The target is a PAS domain-containing protein from Pseudorhodobacter.

Target sequence: MTQTFANATCSTSPVAQLRAYWEGLRPEGGLPQRAQIDPRGIESALSATFLIERVAPGIARFRIAGMDLADFMGMEVRGLPFSSLFSPAARPGLSTSLETLFQSPAILTMDMVAERGIGRPMLTARLLVMPLFDDLGRLTMGLGCMALSGNVGRSPRRFDVTGTTLTRLDRPTTPIARIPGFTPTVHQAETRQGFAQAAAQFDAPKAKTAAPYLRLVE

Starting binder sequence: MSKKDLVELIKLDREIYTNPNKDLDEMLKRRYKLYKKVFGDAKFKSIDYDVEDMSDEEIEKAAEEFLKNQ

Predicted complex (target, then binder):
Amino acid sequence: MTQTFANATCSTSPVAQLRAYWEGLRPEGGLPQRAQIDPRGIESALSATFLIERVAPGIARFRIAGMDLADFMGMEVRGLPFSSLFSPAARPGLSTSLETLFQSPAILTMDMVAERGIGRPMLTARLLVMPLFDDLGRLTMGLGCMALSGNVGRSPRRFDVTGTTLTRLDRPTTPIARIPGFTPTVHQAETRQGFAQAAAQFDAPKAKTAAPYLRLVE
Amino acid sequence: MSKKDLVELIKLDREIYTNPNKDLDEMLKRRYKLYKKVFGDAKFKSIDYDVEDMSDEEIEKAAEEFLKNQ
Repeated sequence: MTQTFANATCSTSPVAQLRAYWEGLRPEGGLPQRAQIDPRGIESALSATFLIERVAPGIARFRIAGMDLADFMGMEVRGLPFSSLFSPAARPGLSTSLETLFQSPAILTMDMVAERGIGRPMLTARLLVMPLFDDLGRLTMGLGCMALSGNVGRSPRRFDVTGTTLTRLDRPTTPIARIPGFTPTVHQAETRQGFAQAAAQFDAPKAKTAAPYLRLVE
Repeated sequence: MSKKDLVELIKLDREIYTNPNKDLDEMLKRRYKLYKKVFGDAKFKSIDYDVEDMSDEEIEKAAEEFLKNQ
């Protein structure tokens, strides 16, 4: 009967679980790497979890998104801009917050409310996004989750932001967090492989393929 | 799903990927409708592909091959 009376809902909430997981991976004075993320370590939060990648100033895209995100959007969101979840009015603030997350760096939290309407009941969310180094040592990835409260109703649901907190991560180390005033000179990648990575699950990146292909993912 | 709708969805995703700040709300409305034409009421299906790297010809060919294997 312990599973019916466990008070672990606070400690198993996707926000609390993902935050603790990410903190546990941090090296002293640093940030975790994308390659360290193991879905088995966040299994109960996985449906609410996502991975985003910064692709331009103020712009990030989903690389992986759990099923809860597809559910309230009514469609798979992998590859879409992160701003797709937000009302148009919230997007400039999001863009600024994403730059702070990647540049300071910082942990981003947001309180959000979905647009109401016929068949679209009260739905609120807590957003958490935490920075990660990518496989090349650049601070361009975000591990996050959306903890929903209420009923999704009729999809798609898009969110306004009611509160934003940016928690600065100090103590830069190796790999070095961005120092204020430094501007990286990377504004386009010169690659023989093209301009985008292949889509990947949380488990691990797949080997790069030589030719494009389509595969149904269910 | 039809090849035409599948190709159109992939081309729309490429457009969203390359120019997300232009007409995003219109592109998302188009995507939602097209997603439903391709996958019906499914919410969790996707097609794995390298959207930014695919030319129009590559998309057409890959879609045709995919449908033959379904």

The structures and binding effects described here all come from computation, not from measurement.

What happens with the substitution D25→Y, in the binder's second helix, where the aspartate forms salt bridges with target R91 and R158? The result is a large predicted loss, with no reliable bound pose. Tyrosine has no negative charge to offer the two arginines, which probably matters.

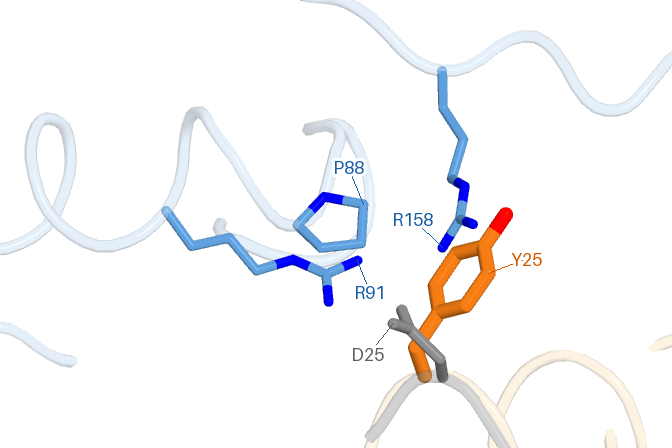
D25→Y laid onto the earlier pose near target P88, R91 and R158, with the old side chain gray, the new one orange and target residues blue. These views use one predicted model apiece and draw its polar contacts as dashes; a bond that most other predictions lack is treated as absent in the text.

Binder loop residue D48 pairs with target R78 and lies against R215 and V217. How does D48→R fare? It is predicted to weaken binding greatly, and the binder cannot be placed with confidence. Reversing the charge beside target arginines may turn attraction into repulsion.

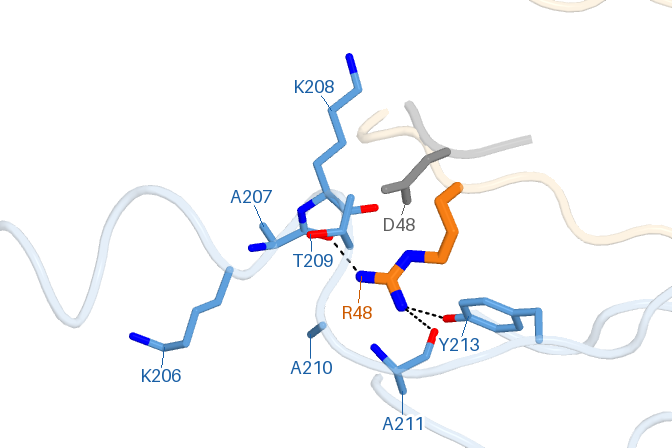
D48→R with target residues K206 to A211 and Y213.

In the same loop, F44 rests on target M67, A70 and D71, and I47 on L214 and L216. What do F44→M and I47→L do together? Predicted binding is essentially unchanged, so the starting design remains the current lead. M44 touches only M67, L47 keeps both leucine contacts, and binder D48 gains a hydrogen bond to target Y213. Both substitutions preserve hydrophobic character, which may explain the tolerance.

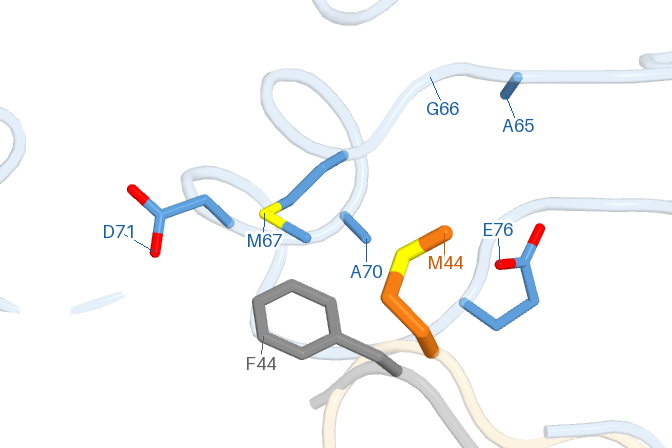
F44→M with target M67, A70, D71 and E76.

What about D50→Y, at a binder loop position with no steady target contact? This candidate gives a predicted loss. Y50 only grazes target Y213, while the pose shifts, binder S46 loses its backbone hydrogen bond to target V217, and binder I47 and Y49 leave target L214. The ring seems to disturb more than it adds.

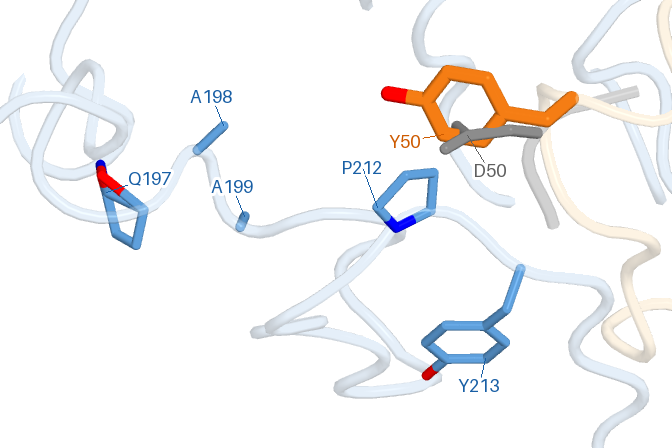
D50→Y with target Q197, A198, A199, P212 and Y213.

I16, in the binder's first helix, sits against target L80 and P81. What follows from I16→Y? Predicted binding falls sharply, and no dependable pose emerges. A long ring with a polar tip may fit this nonpolar patch less well than compact isoleucine.

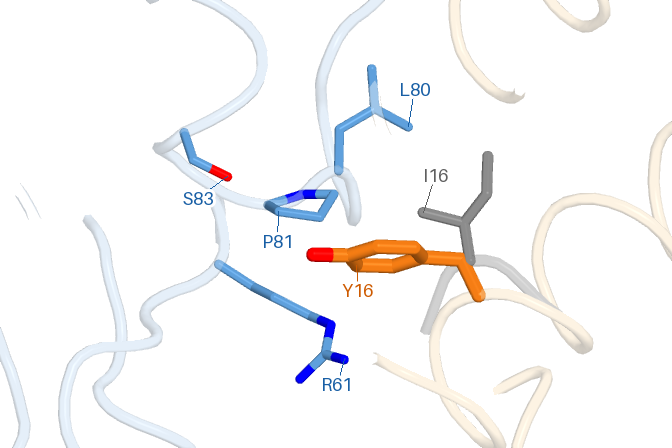
I16→Y laid onto the earlier pose near target R61, L80, P81 and S83.

Binder D25 bridges target R91 and R158, and nearby L28 lies on target L80 and S84. How does a candidate with D25→E and L28→G compare? It shows a large predicted loss and has no trustworthy pose. Glutamate keeps the charge but reaches farther, while glycine removes a hydrophobic side chain and tends to destabilize helices. Either could be responsible.

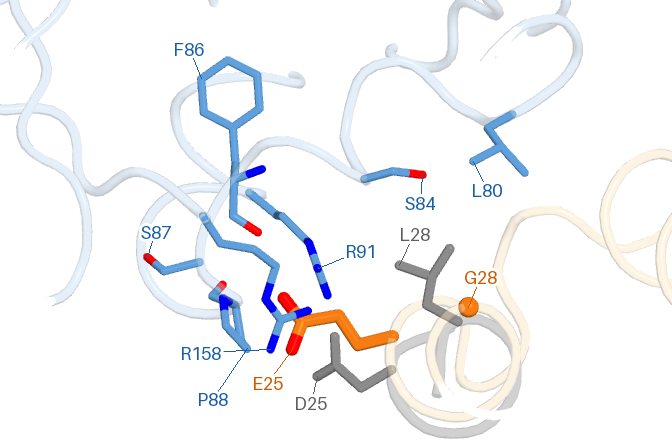
D25→E and L28→G laid onto the earlier pose near target L80, S84, R91 and R158.

What does I47→V do to the binder loop, where isoleucine touches target L214 and L216? It is predicted to weaken binding. V47 makes a backbone hydrogen bond to target R78 in place of those contacts, and binder K43 lets go of target G74 and E76. Since leucine kept the contacts, valine may simply be too short.

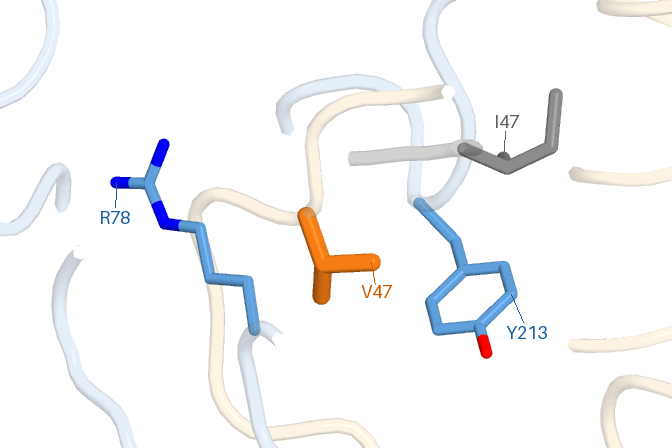
I47→V with target R78 and Y213, the old binder laid onto the new pose.

Y32, in the binder's second helix, lies against target G74, M75 and P156. What is the effect of Y32→F? There is a predicted gain, and this candidate becomes the current lead. F32 touches the same three residues, so the contacts alone do not explain it. Perhaps the hydroxyl was costly to bury in a largely nonpolar site.

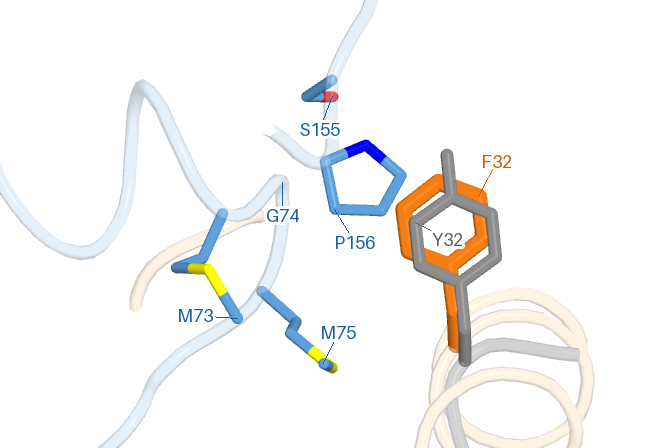
Y32→F with target M73, G74, M75, S155 and P156.

Binder Y17, in the first helix, touches target R61, and Y35, in the second, covers target M75 and E76. What happens when Y17→Q and Y35→W join F32? The pair is predicted to strengthen binding greatly and is carried forward. Q17 stays against R61, adds a hydrogen bond to it through its own backbone, and makes another to the backbone of target G79. W35 keeps both contacts and reaches target L214 as the pose shifts. Better hydrogen bonding and a broader ring could both help, but their shares cannot be separated.

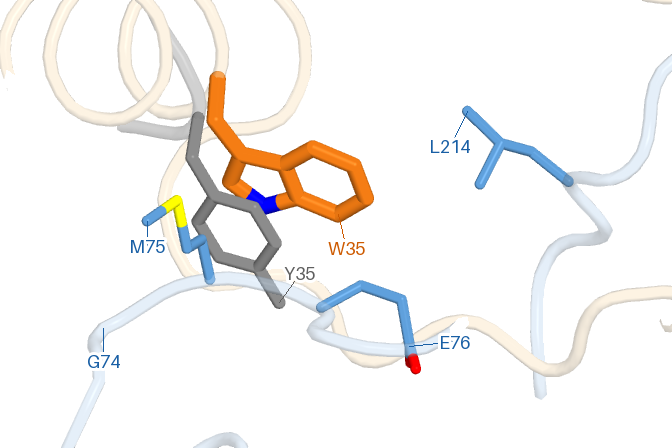
Y35→W with target G74, M75, E76 and L214.

In the current lead, binder F44 now rests on target R215 and L216, and its backbone hydrogen-bonds to R78. How does F44→R perform? A predicted gain makes this candidate the current lead. The pose shifts again, putting R44 against target M67 and near the like charge of R78. Binder K43 gains contact with target A70 and D71, and binder Y49 hydrogen-bonds to R78. The benefit may lie in this rearrangement, since the arginine's own contacts do not account for it.

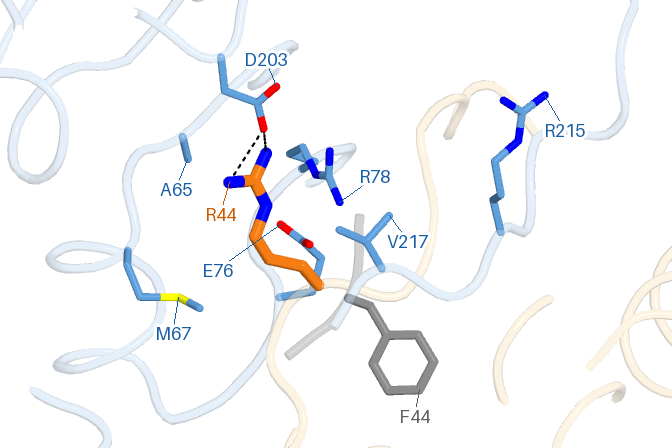
F44→R with target A65, M67, E76, R78, R215 and V217.

What comes of L28→Y, where the binder's leucine meets target L80 and S84? The predicted loss is large. Y28 touches target P81, S84 and R91 and hydrogen-bonds to S83, but leaves L80, while binder P20 and L24 lose contacts in the same area. The ring appears to crowd out its neighbors.

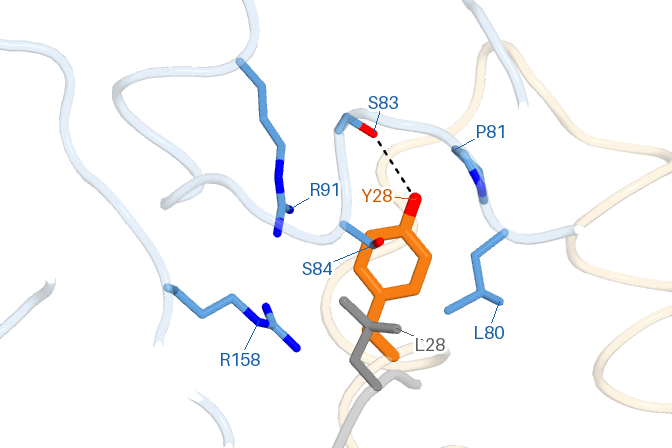
L28→Y with target L80, P81, S83, S84, R91 and R158.

Binder loop residue Y49 lies against target R78 and hydrogen-bonds to it. What does Y49→R change? Predicted binding stays about level, and the current lead keeps Y49. R49 moves to target A211, P212 and Y213, while binder D48 gains a salt bridge with target R215. The loop seems to trade one set of contacts for a comparable one.

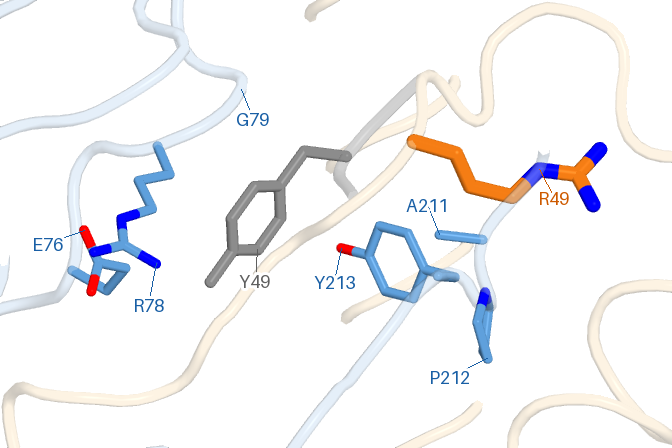
Y49→R with target E76, R78, G79, A211, P212 and Y213.

Binder L28 contacts target L80 and S84, and F32 contacts G74, M75, S155 and P156. How do L28→A and F32→H fare together? They are predicted to weaken binding. In a shifted pose, A28 touches only M75, and H32 keeps M75 and hydrogen-bonds to the G74 backbone but leaves S155 and P156. Binder R31 and W35 also come off M75. Reduced hydrophobic packing is a likely cause, though neither substitution can be singled out.

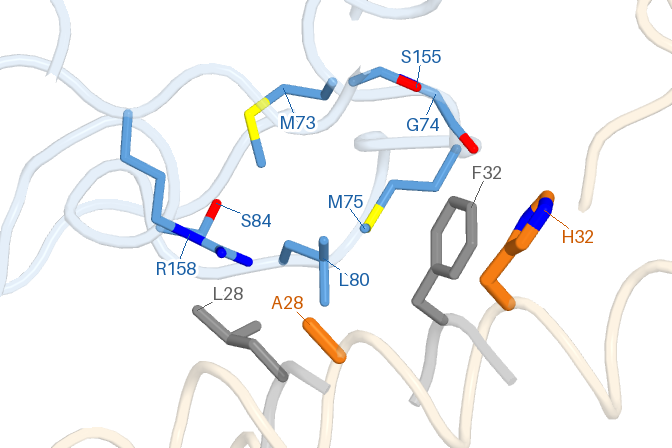
F32→H and L28→A with target G74, M75, L80, S84, S155 and R158.

Binder R44 sits on target M67, close to R78. What is the result of R44→K? There is no clear predicted change, so R44 stays. K44 keeps M67, forms a salt bridge with target E76, and hydrogen-bonds to the backbones of A65 and V217, while binder Y49 loses R78. These changes may cancel, and either long, positive side chain appears acceptable.

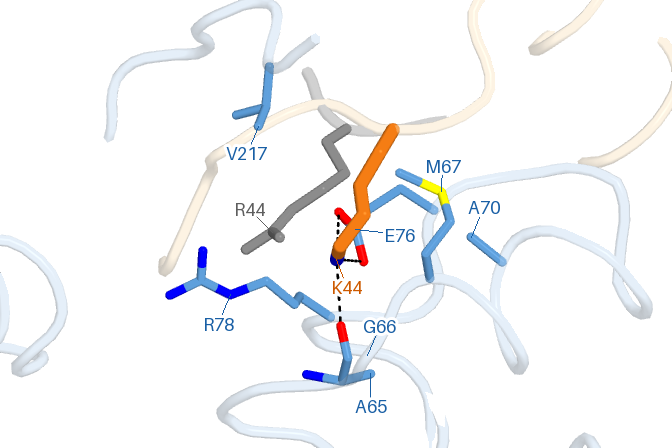
R44→K with target A65, M67, E76, R78 and V217.

And L28→S, replacing the binder leucine that lies on target L80 and S84? This is predicted to weaken binding severely. S28 merely brushes target M75, S84 and R158, the pose shifts, and binder Y49 separates from target R78. A small polar side chain probably leaves L80 uncovered. Taken with the glycine, alanine and tyrosine candidates, this suggests that the site needs both leucine's size and its hydrophobicity.

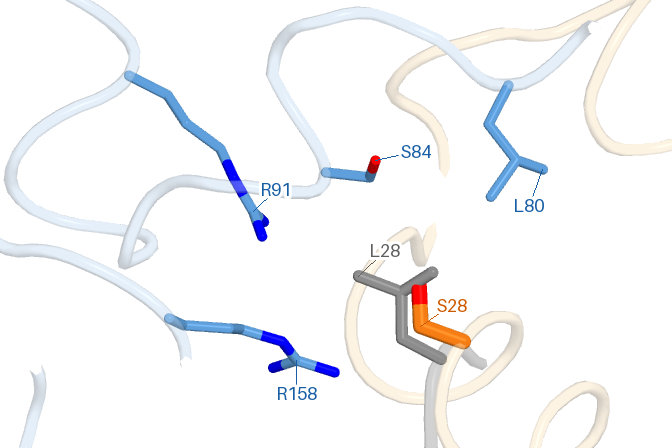
L28→S with target L80, S84, R91 and R158.

R31, in the binder's second helix, lies along target M75 and L80 and hydrogen-bonds to the backbone of E76. What does R31→Y do? It brings a large predicted loss, with no credible pose. Arginine combines a flexible, nonpolar stem with a hydrogen-bonding tip, a pairing that a rigid ring probably cannot reproduce here.

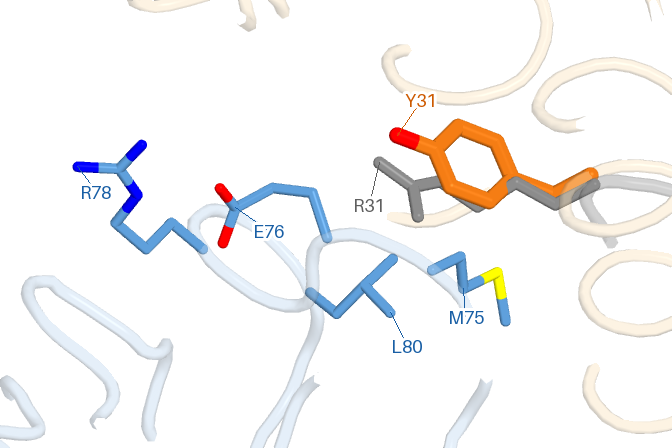
R31→Y laid onto the earlier pose near target M75, E76, R78 and L80.

The best design overall carries Y17→Q, Y32→F, Y35→W and F44→R. Its interface is modelled with confidence, and it represents a large predicted gain over the starting binder.

Final binder sequence: MSKKDLVELIKLDREIQTNPNKDLDEMLKRRFKLWKKVFGDAKRKSIDYDVEDMSDEEIEKAAEEFLKNQ

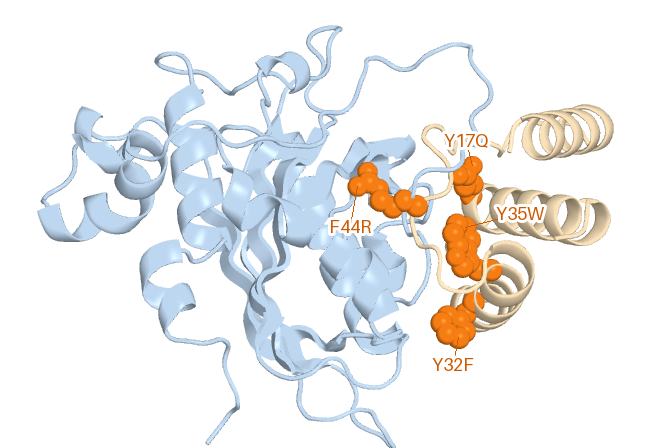
The whole final complex, with the target pale blue, the binder pale orange and the side chains that differ from the start as orange spheres.

For this target, the predictions favor closely fitted hydrophobic packing on the surface around M75, L80 and P81. The binder supplies it with isoleucine at 16, leucine at 28, the stem of arginine at 31 and phenylalanine at 32. Tryptophan at 35, over target M75 and E76, and glutamine at 17, by target R61 and G79, are favored as a pair. The predictions also favor keeping aspartate at 25, opposite target R91 and R158.

The binder's long loop is more adaptable, accepting arginine or lysine at 44 and tyrosine or arginine at 49, and its D50 and E52 pair with target R61 in the final model. Even there, the predictions argue against arginine at 48, valine at 47 and tyrosine at 50. In the helices, they argue against tyrosine at 16, 25, 28 or 31, and against shrinking the leucine at 28.